The starting design was a 77-residue minibinder that laid its second helix across serotonin N-acetyltransferase, an enzyme of melatonin synthesis. All structures and binding outcomes described here were computed, and none was measured.

Target sequence: MQTGAEIRWLSGGDVYSAWELETAGYPPEEAASLEILQYRQREAGELFQGYYINTKLIGFVCGTRSFADHLTDASMKVHEAGGPTVCIHSVCVDVTWRRKGIALSLLQHYVRDISQNQTDVHQICLLSHQYLLPLYIKAGFSNIGLSSVVHGPDKWYECILNMERC

Starting binder sequence: QREDRLNELIREYEEAERLLEEKDRKMEEVFRRLAEASSPEDIRELMIEYQRLAQTRFELDMALDFLEEEIEKEAAR

A model of the two together, with the target as the first chain:
């Protein structure tokens, strides 16, 4: 982890910065995606974590809870408090902070934090483009195949990480 | 694990790089079309397309960054 680096819950004041990271600095006039990020930070703040260098947001992981055991259209829109599944919706890293392992560090911290502090979570799931599968597999996820969820024109792969309790 | 894993990583990298170049070209085209557009509906559709391309490019940059690091680690073994 870089000097001065900290991974923590995203502050509400940084939601706009997270939105800018996700849109690659091209803020559209559509407020819906910003409103969704505001909702998630407010309602599921412990699942919206940022990688900070001092006070500057460099990257983030954003998720919500669900009672489903896989990703659905509903789980992409609604946070279901107490649900045993965590659905990761986005992982973003500032392009100027390359070659520092930030994306992997964020994911590994996120998984560890959930495992230690949210013991009612049984699994973490996400949808991934094919080109990001190596990152998620390195972070401990399993690729279980093409998702039946239709989300834009692209093909999506479902990735799952089980937090088995025995 | 050695040469097979390195070749697989390079293949993944080259495919992602090709896709990134494709998205960059499409973003330049959408930008030009925005400069020529006069219909509010056309402008809105082009801006949505540009945002989608930019997000895809952002993810591809993250994937390439990860793959470059993995290739270096595997090549050094």
């Amino acid at each position: 982890m870089q000097t001065g680096a900290e991974i923590r819950w995203l502050s509400g004041g940084d939601v706009y910065s997270a939105w800018e990271l996700e849109t690659a600095g091209y803020p559209p006039e559509e407020a819906a995606s910003l409103e969704i990020l505001q909702y998630r930070q407010r309602e599921a703040g412990e699942l919206f974590q940022g990688y900070y260098i001092n006070t500057k947001l460099i990257g983030f992981v954003c998720g919500t809870r669900s009672f489903a055991d896989h990703l659905t259209d509903a789980s992409m829109k609604v946070h279901e408090a107490g649900g045993p599944t965590v659905c990761i919706h986005s992982v973003c890293v500032d392009v100027t902070w390359r070659r520092k392992g930030i994306a992997l560090s964020l994911l590994q911290h996120y998984v560890r934090d959930i495992s230690q502090n949210q013991t009612d979570v049984h699994q973490i799931c996400l949808l991934s483009h094919q080109y990001l599968l190596p990152l998620y597999i390195k972070a401990g996820f399993s690729n279980i195949g093409l998702s039946s969820v239709v989300h834009g024109p692209d093909k999506w792969y479902e990735c799952i990480l089980n937090m088995e309790r025995c | 694990q050695r040469e097979d894993r390195l070749n697989e990583l390079i293949r993944e990298y080259e495919e992602a790089e090709r896709l990134l170049e494709e998205k960059d070209r499409k973003m330049e085209e959408v930008f030009r079309r925005l400069a020529e557009a006069s219909s509010p509906e056309d402008i809105r559709e082009l801006m949505i397309e540009y945002q989608r391309l930019a997000q895809t490019r952002f993810e591809l940059d993250m994937a390439l960054d990860f793959l470059e690091e993995e290739i270096e680690k595997e090549a050094a073994r």

At one end of the interface, binder Y50 and Q51 met a target loop at Y26 and P28. In the middle, binder F58 and M62 shared a largely hydrophobic patch around target V93, while binder E59 hydrogen-bonded to target H129 and Y131. Farther along, binder F66 and L67 covered target P134, and acidic binder side chains paired with target R98, R99 and K138.

The first variant carried E12->Q, at a position in the binder's first helix with no lasting hold on the target. Its predicted binding was stronger than that of the starting design, and it became the best design so far. Q12 only grazed target P134, and binder F58 lost touch with target L21, so the contacts do not explain the gain.

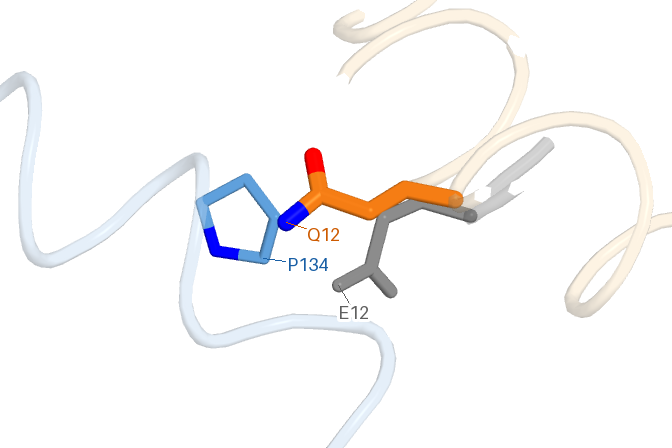
E12->Q near target P134, with the old side chain in gray, the new one in orange and target residues in blue. These views use one predicted model apiece and draw its polar contacts as dashes; a bond that most other predictions lack is treated as absent in the text.

R44->L replaced a second-helix arginine that did not engage the target. The prediction was unfavorable, and R44 stayed. The leucine found no partner either, leaving no explanation at the interface.

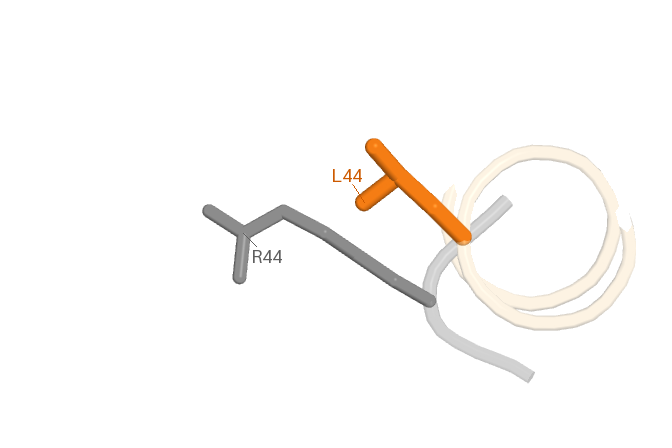
R44->L, with the old binder laid onto the new pose and no target residue close enough to draw.

Next came Y50->M, T56->M, L60->Q and E69->I together. Y50 had rested on target Y26, L60 and more lightly T56 on target Y131, and E69 had hydrogen-bonded to the backbone of target G101. This variant was modelled as a worse binder than the best design so far and was dropped. M50 and Q60 kept their predecessors' partners, M56 reached target D154, I69 lay against target R99, and binder M27 joined in at target Y26. A polar glutamine may have suited the Y131 ring less well than leucine, but no substitution was isolated.

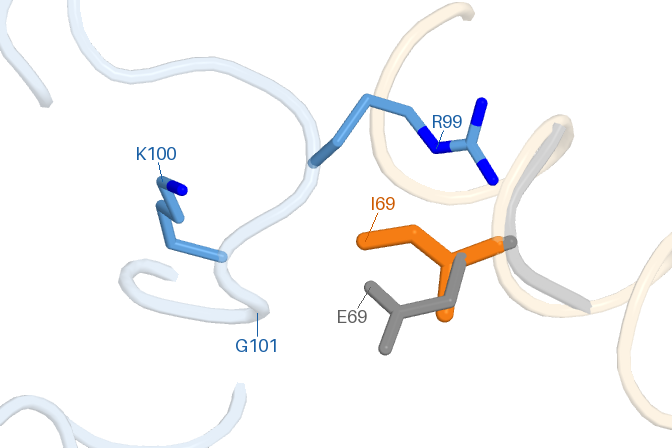
E69->I beside target R99, K100 and G101.

R44->M, away from the interface, was paired with E70->F, at a glutamate that formed a salt bridge with target K138. With these, the binder was expected to bind far less tightly, and both were discarded. The variant could not be placed reliably on the target. Phenylalanine cannot supply the lost counter-charge, a plausible cause, though M44 may have contributed.

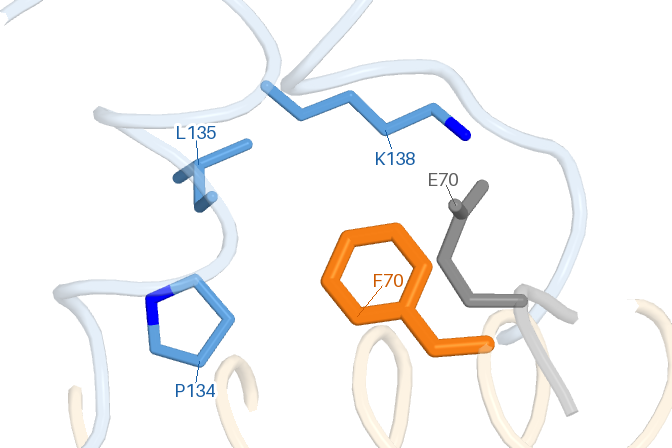
E70->F with target P134, L135 and K138.

M47->R put a charge at another binder position that had no regular target partner. Predicted binding was on par with the best design so far, which kept M47. The arginine also stayed clear of the target. A salt bridge from binder D65 to target R98 and the hydrogen bond from binder E69 to target G101 both disappeared, suggesting that neither was essential.

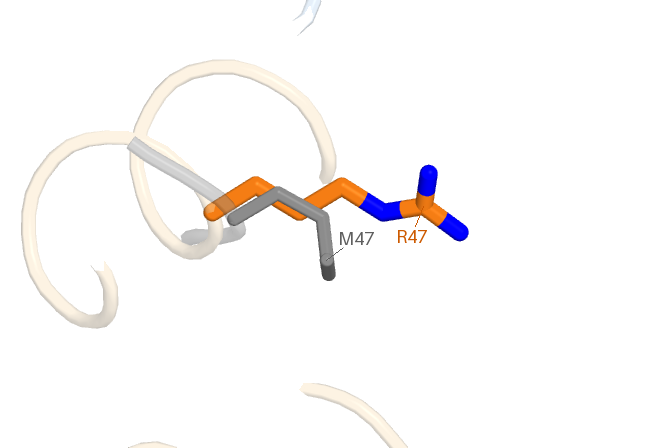
M47->R, with no target residue near enough to be shown.

L67->V shortened a side chain that lay against target P134. The computed effect was strongly unfavorable, so leucine was retained. V67 still reached P134, binder R44 picked up target E29, and binder E69 lost its bond to G101, as it had harmlessly before. These contacts hardly account for so large a drop. Valine branches close to the backbone and favors helices less than leucine does, so it may have fitted the proline less well or unsettled the helix.

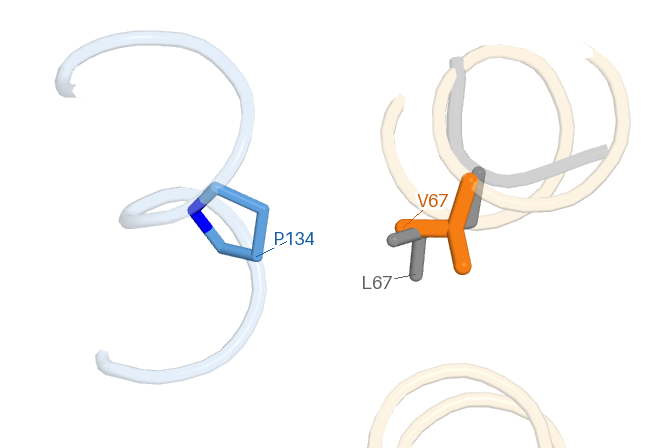
L67->V against target P134.

The next variant combined Q51->H, Q55->N, A63->V and E69->Q. Q51 had touched target P28, A63 had nestled against target Y131 and L132, and Q55 and E69 had hydrogen-bonded to the target backbone at E22 and G101, respectively. It was predicted to be a far worse binder and was set aside. No dependable binding arrangement emerged. Asparagine may have been too short to reach E22, or valine too bulky for the alanine's space.

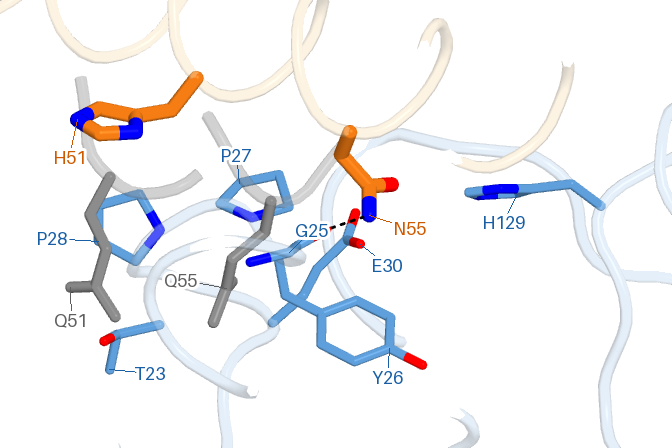
Q55->N and Q51->H near target T23, Y26, P27, P28 and H129.

Q51->R was then tried with F58->M. Q51 had been in contact with target P28, and F58 with target A24, C92, V93 and V95. With this pair, the binder was expected to bind more tightly, and both were carried forward. R51 kept P28, lay along target Y26 and hydrogen-bonded to its backbone. M58 settled on just C92 and V95, and binder E69 let go of G101. Arginine's reach and methionine's flexibility could each have improved the fit, but the credit belongs to the pair.

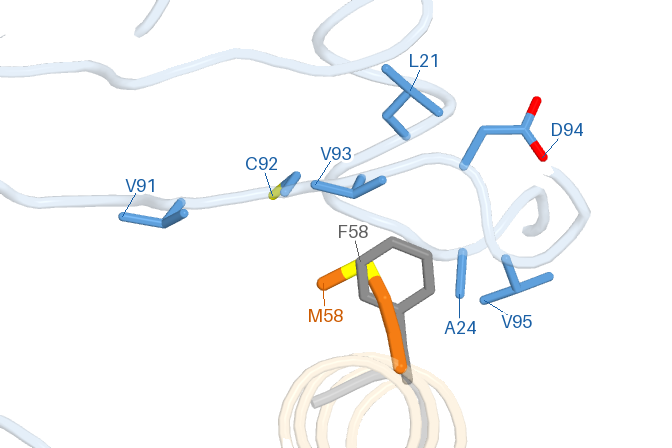
F58->M among target L21, A24, V91, C92, V93, D94 and V95.

M58->F, L60->F, D65->S and E68->R followed. M58 had sat on target C92 and V95, and L60 on target Y131. D65 had lain against target R98 and R99, bonding to the R99 backbone, while E68 formed a salt bridge with R98. Modelled binding was much weaker than that of the best design so far, and none was kept. The complex had no well-defined arrangement. Phenylalanine had worked at 58 before, so suspicion falls more on the others, particularly an arginine placed opposite the target's arginines.

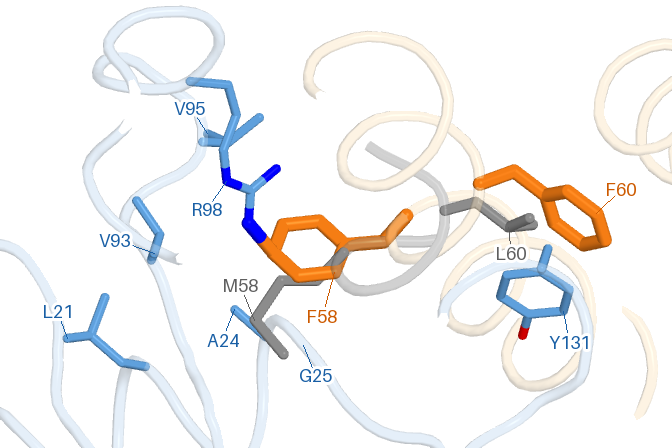
M58->F and L60->F with target L21, A24, V93, V95, R98 and Y131.

Another variant joined L60->V, D65->S, L67->M and E70->H. The old residues had engaged target Y131, the R98 and R99 loop, P134 and K138, respectively. The prediction was heavily unfavorable, and the set was rejected. With no trustworthy placement to inspect, the cause is uncertain, though reshaping hydrophobic contacts while removing acids near basic target residues may have disturbed too much at once.

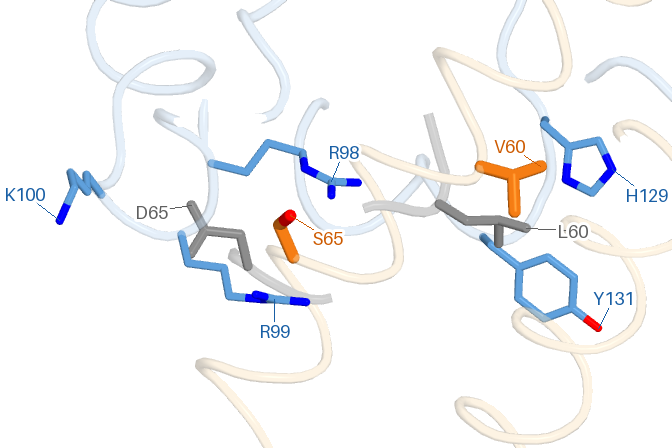
D65->S and L60->V near target R98, R99, K100, H129 and Y131.

A16->I enlarged a first-helix residue that stood clear of the target, while R51->Q reverted the arginine that held target Y26 and P28. The variant was computed to be a worse binder, so A16 and R51 remained. I16 reached target Y131, and Q51 touched target T23 and P28 but not Y26. Binder M62 gained target C92, while binder M58 and L67 lost target V95 and P134. This fits a useful role for R51, although the isoleucine could also have nudged the binder out of place.

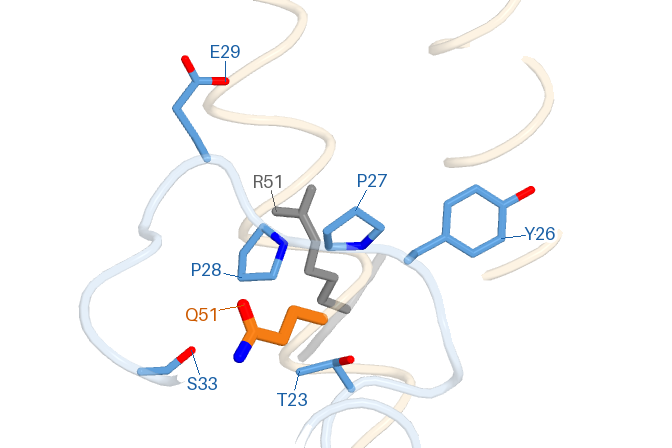
R51->Q beside target T23, Y26, P27, P28, E29 and S33.

K73->E reversed a charge near the binder's C-terminus, where the lysine had no consistent target contact. The binder was expected to bind about as tightly, and K73 was retained. E73 only brushed target K138, probably too loosely to help. Binder R51 also lost its hydrogen bond to target Y26, so that bond alone may not be decisive.

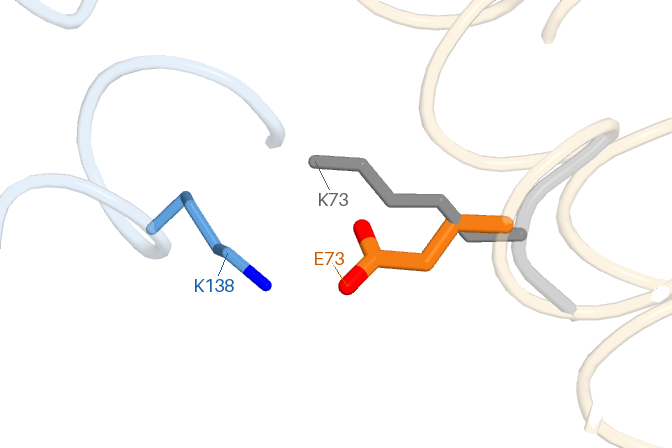
K73->E near target K138.

R44->K, Q55->M, M58->L and A63->Q came as a group. R44 had skimmed target E30, Q55 had bonded to the target E22 backbone and touched T23, M58 had covered target C92 and V95, and A63 had met target Y131. Predicted binding was far weaker than that of the best design so far, which stood unchanged. The variant found no convincing seat on the target. Methionine cannot make Q55's hydrogen bond, and glutamine may have crowded position 63, but neither was tested alone.

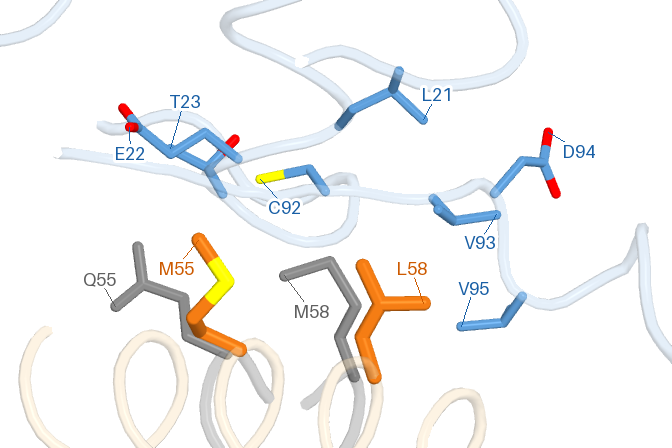
Q55->M and M58->L laid onto the earlier design's pose, with target L21, E22, T23, C92, V93 and V95.

R44->K appeared again, this time with F66->L. R44 had only a glancing contact with target E30, whereas F66 spanned target P134, L135 and K138. The computed result was sharply unfavorable, and neither was adopted. The binder's position became uncertain. Losing the broad aromatic ring seems the likelier cause, although an earlier change at 44 alone had also hurt.

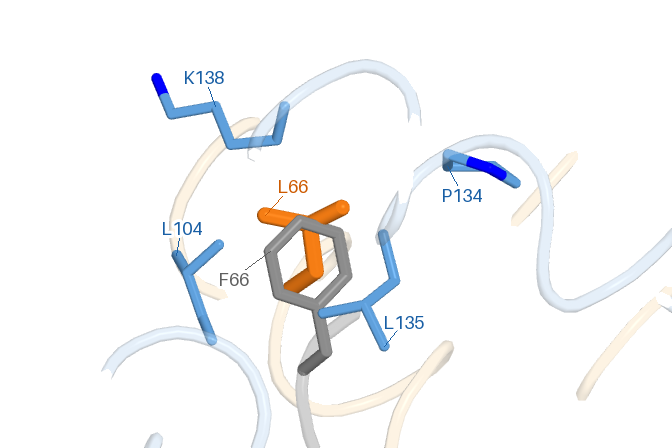
F66->L with target L104, P134, L135 and K138.

M62->K and E68->K introduced lysines where M62 had fitted among target V91, V93, A103 and L132, and E68 had paired with target R98. This was predicted to be a much worse binder and went no further. No reliable complex was obtained. Either change is a plausible culprit, since one would bury a charge in a hydrophobic pocket and the other would bring like charges together.

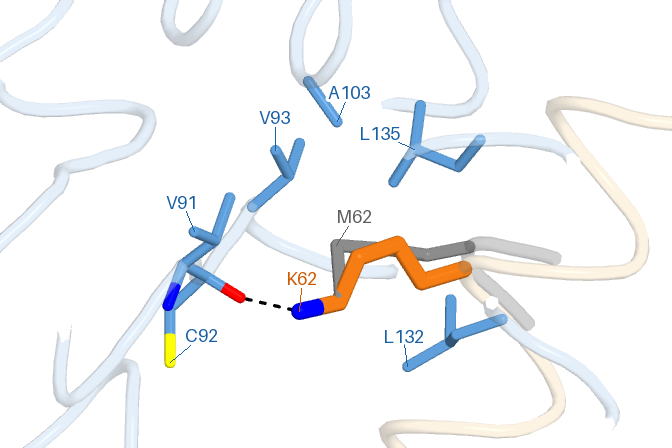
M62->K among target V91, C92, V93, A103, L132 and L135.

E68->P and E69->S altered neighboring glutamates, the first salt-bridged to target R98 and the second by now free of the target. With them, the binder was expected to bind far less tightly, and both glutamates stayed. P68 scarcely reached target R99, S69 made no lasting contact, and the whole binder shifted. Binder Q12 and L19 came against target P134 and Y131, but binder K73 approached the like-charged target K138. Binder R51 and Q55 lost their hydrogen bonds, and M58 left target V95. Proline lacks the backbone NH that a helix relies on, so distortion is a likely explanation.

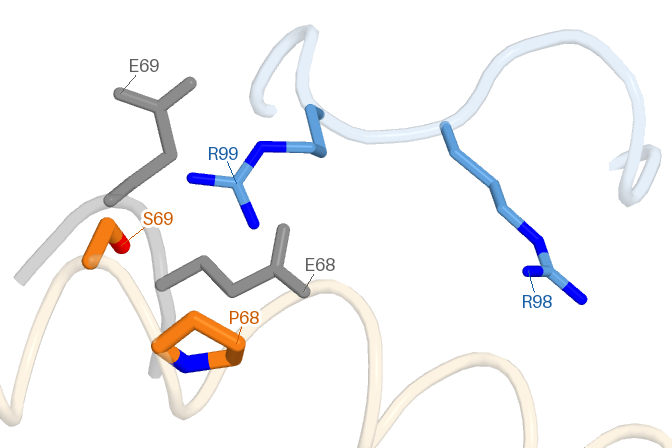
E68->P and E69->S beside target R98 and R99.

Q1->S, E41->A, Y50->M and D61->H were tried together. Q1 and E41 had been off the interface, Y50 had rested on target Y26, and D61 had formed a salt bridge with target R98. Modelled binding was stronger than that of the best design so far, and all four were carried forward. S1 and A41 stayed clear of the target, while M50 kept Y26 and binder A54 joined it there. H61 lay against target V95 and R98 and hydrogen-bonded to R98, which no longer paired with binder E68. A ring offering both surface contact and a hydrogen bond may suit this spot better than aspartate, though its contribution was not isolated.

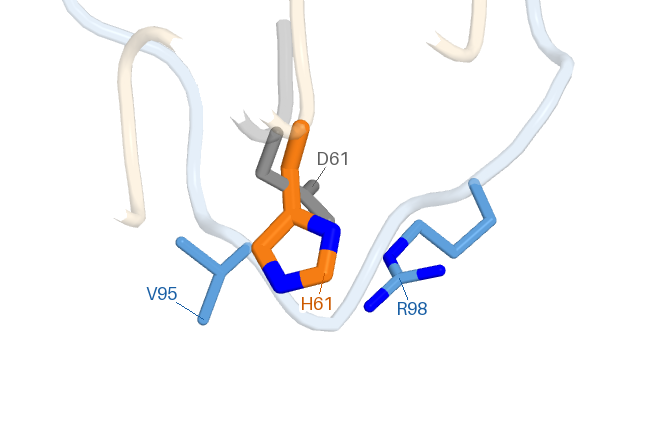
D61->H against target V95 and R98.

D65->N and E68->Q exchanged acids for their neutral amides. D65 had touched target R98 and R99 and bonded to the R99 backbone, and E68 now formed a salt bridge with R99. The predicted effect was neutral, so the acids were kept. N65 made only faint contacts along target W97 to K100, and Q68 leaned on K100. Binder H61 lost R98, while binder E69 regained its bond to target G101. The loop apparently accepted alternative polar partners without needing negative charge at these positions.

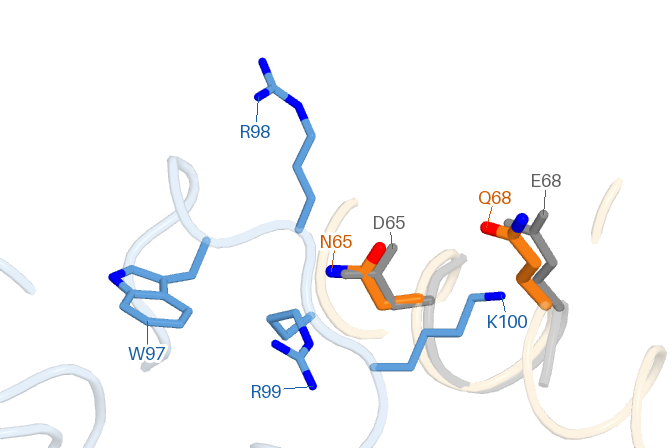
D65->N and E68->Q along target W97, R98, R99 and K100.

The best design overall therefore carried Q1->S, E12->Q, E41->A, Y50->M, Q51->R, F58->M and D61->H. It was predicted to bind far better than the start, with a confidently modelled interface.

Final binder sequence: SREDRLNELIRQYEEAERLLEEKDRKMEEVFRRLAEASSPADIRELMIEMRRLAQTRMELHMALDFLEEEIEKEAAR

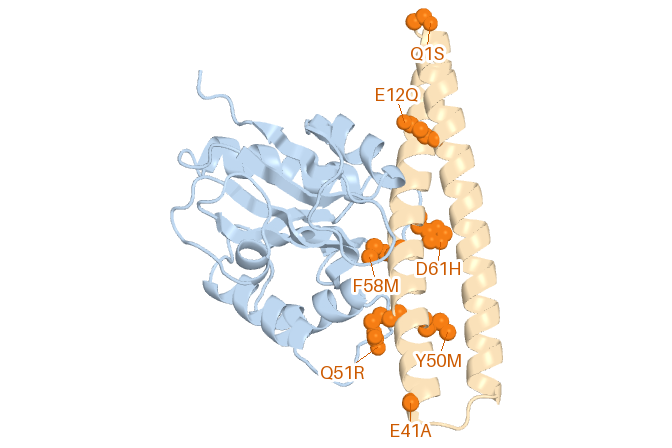
The final complex, with the target in pale blue, the binder in pale orange and side chains that differ from the start as orange spheres.

For this target, the predictions favor a helix with a hydrophobic center: binder M58 on target C92 and V95, M62 among target V91, V93, A103 and L132, and F66 and L67 over target P134. The leucine at 67 has the most direct support, since valine alone was very costly. Around target Y131, the favored designs kept binder L60, a small A63 and the hydrogen-bonding E59, which was never varied.

At the edges, the predictions favor binder M50 and a long R51 against target Y26, Q55 reaching the target E22 backbone, H61 between target V95 and R98, and an acidic E70 opposite target K138. Binder positions 65 and 68 accepted either acids or amides. Variants with positive charge at 62 or 68, proline at 68, a larger residue at 63, leucine at 66 or no acid at 70 all fared much worse in the predictions. Each carried other substitutions too, so these are changes to be wary of rather than individually established causes.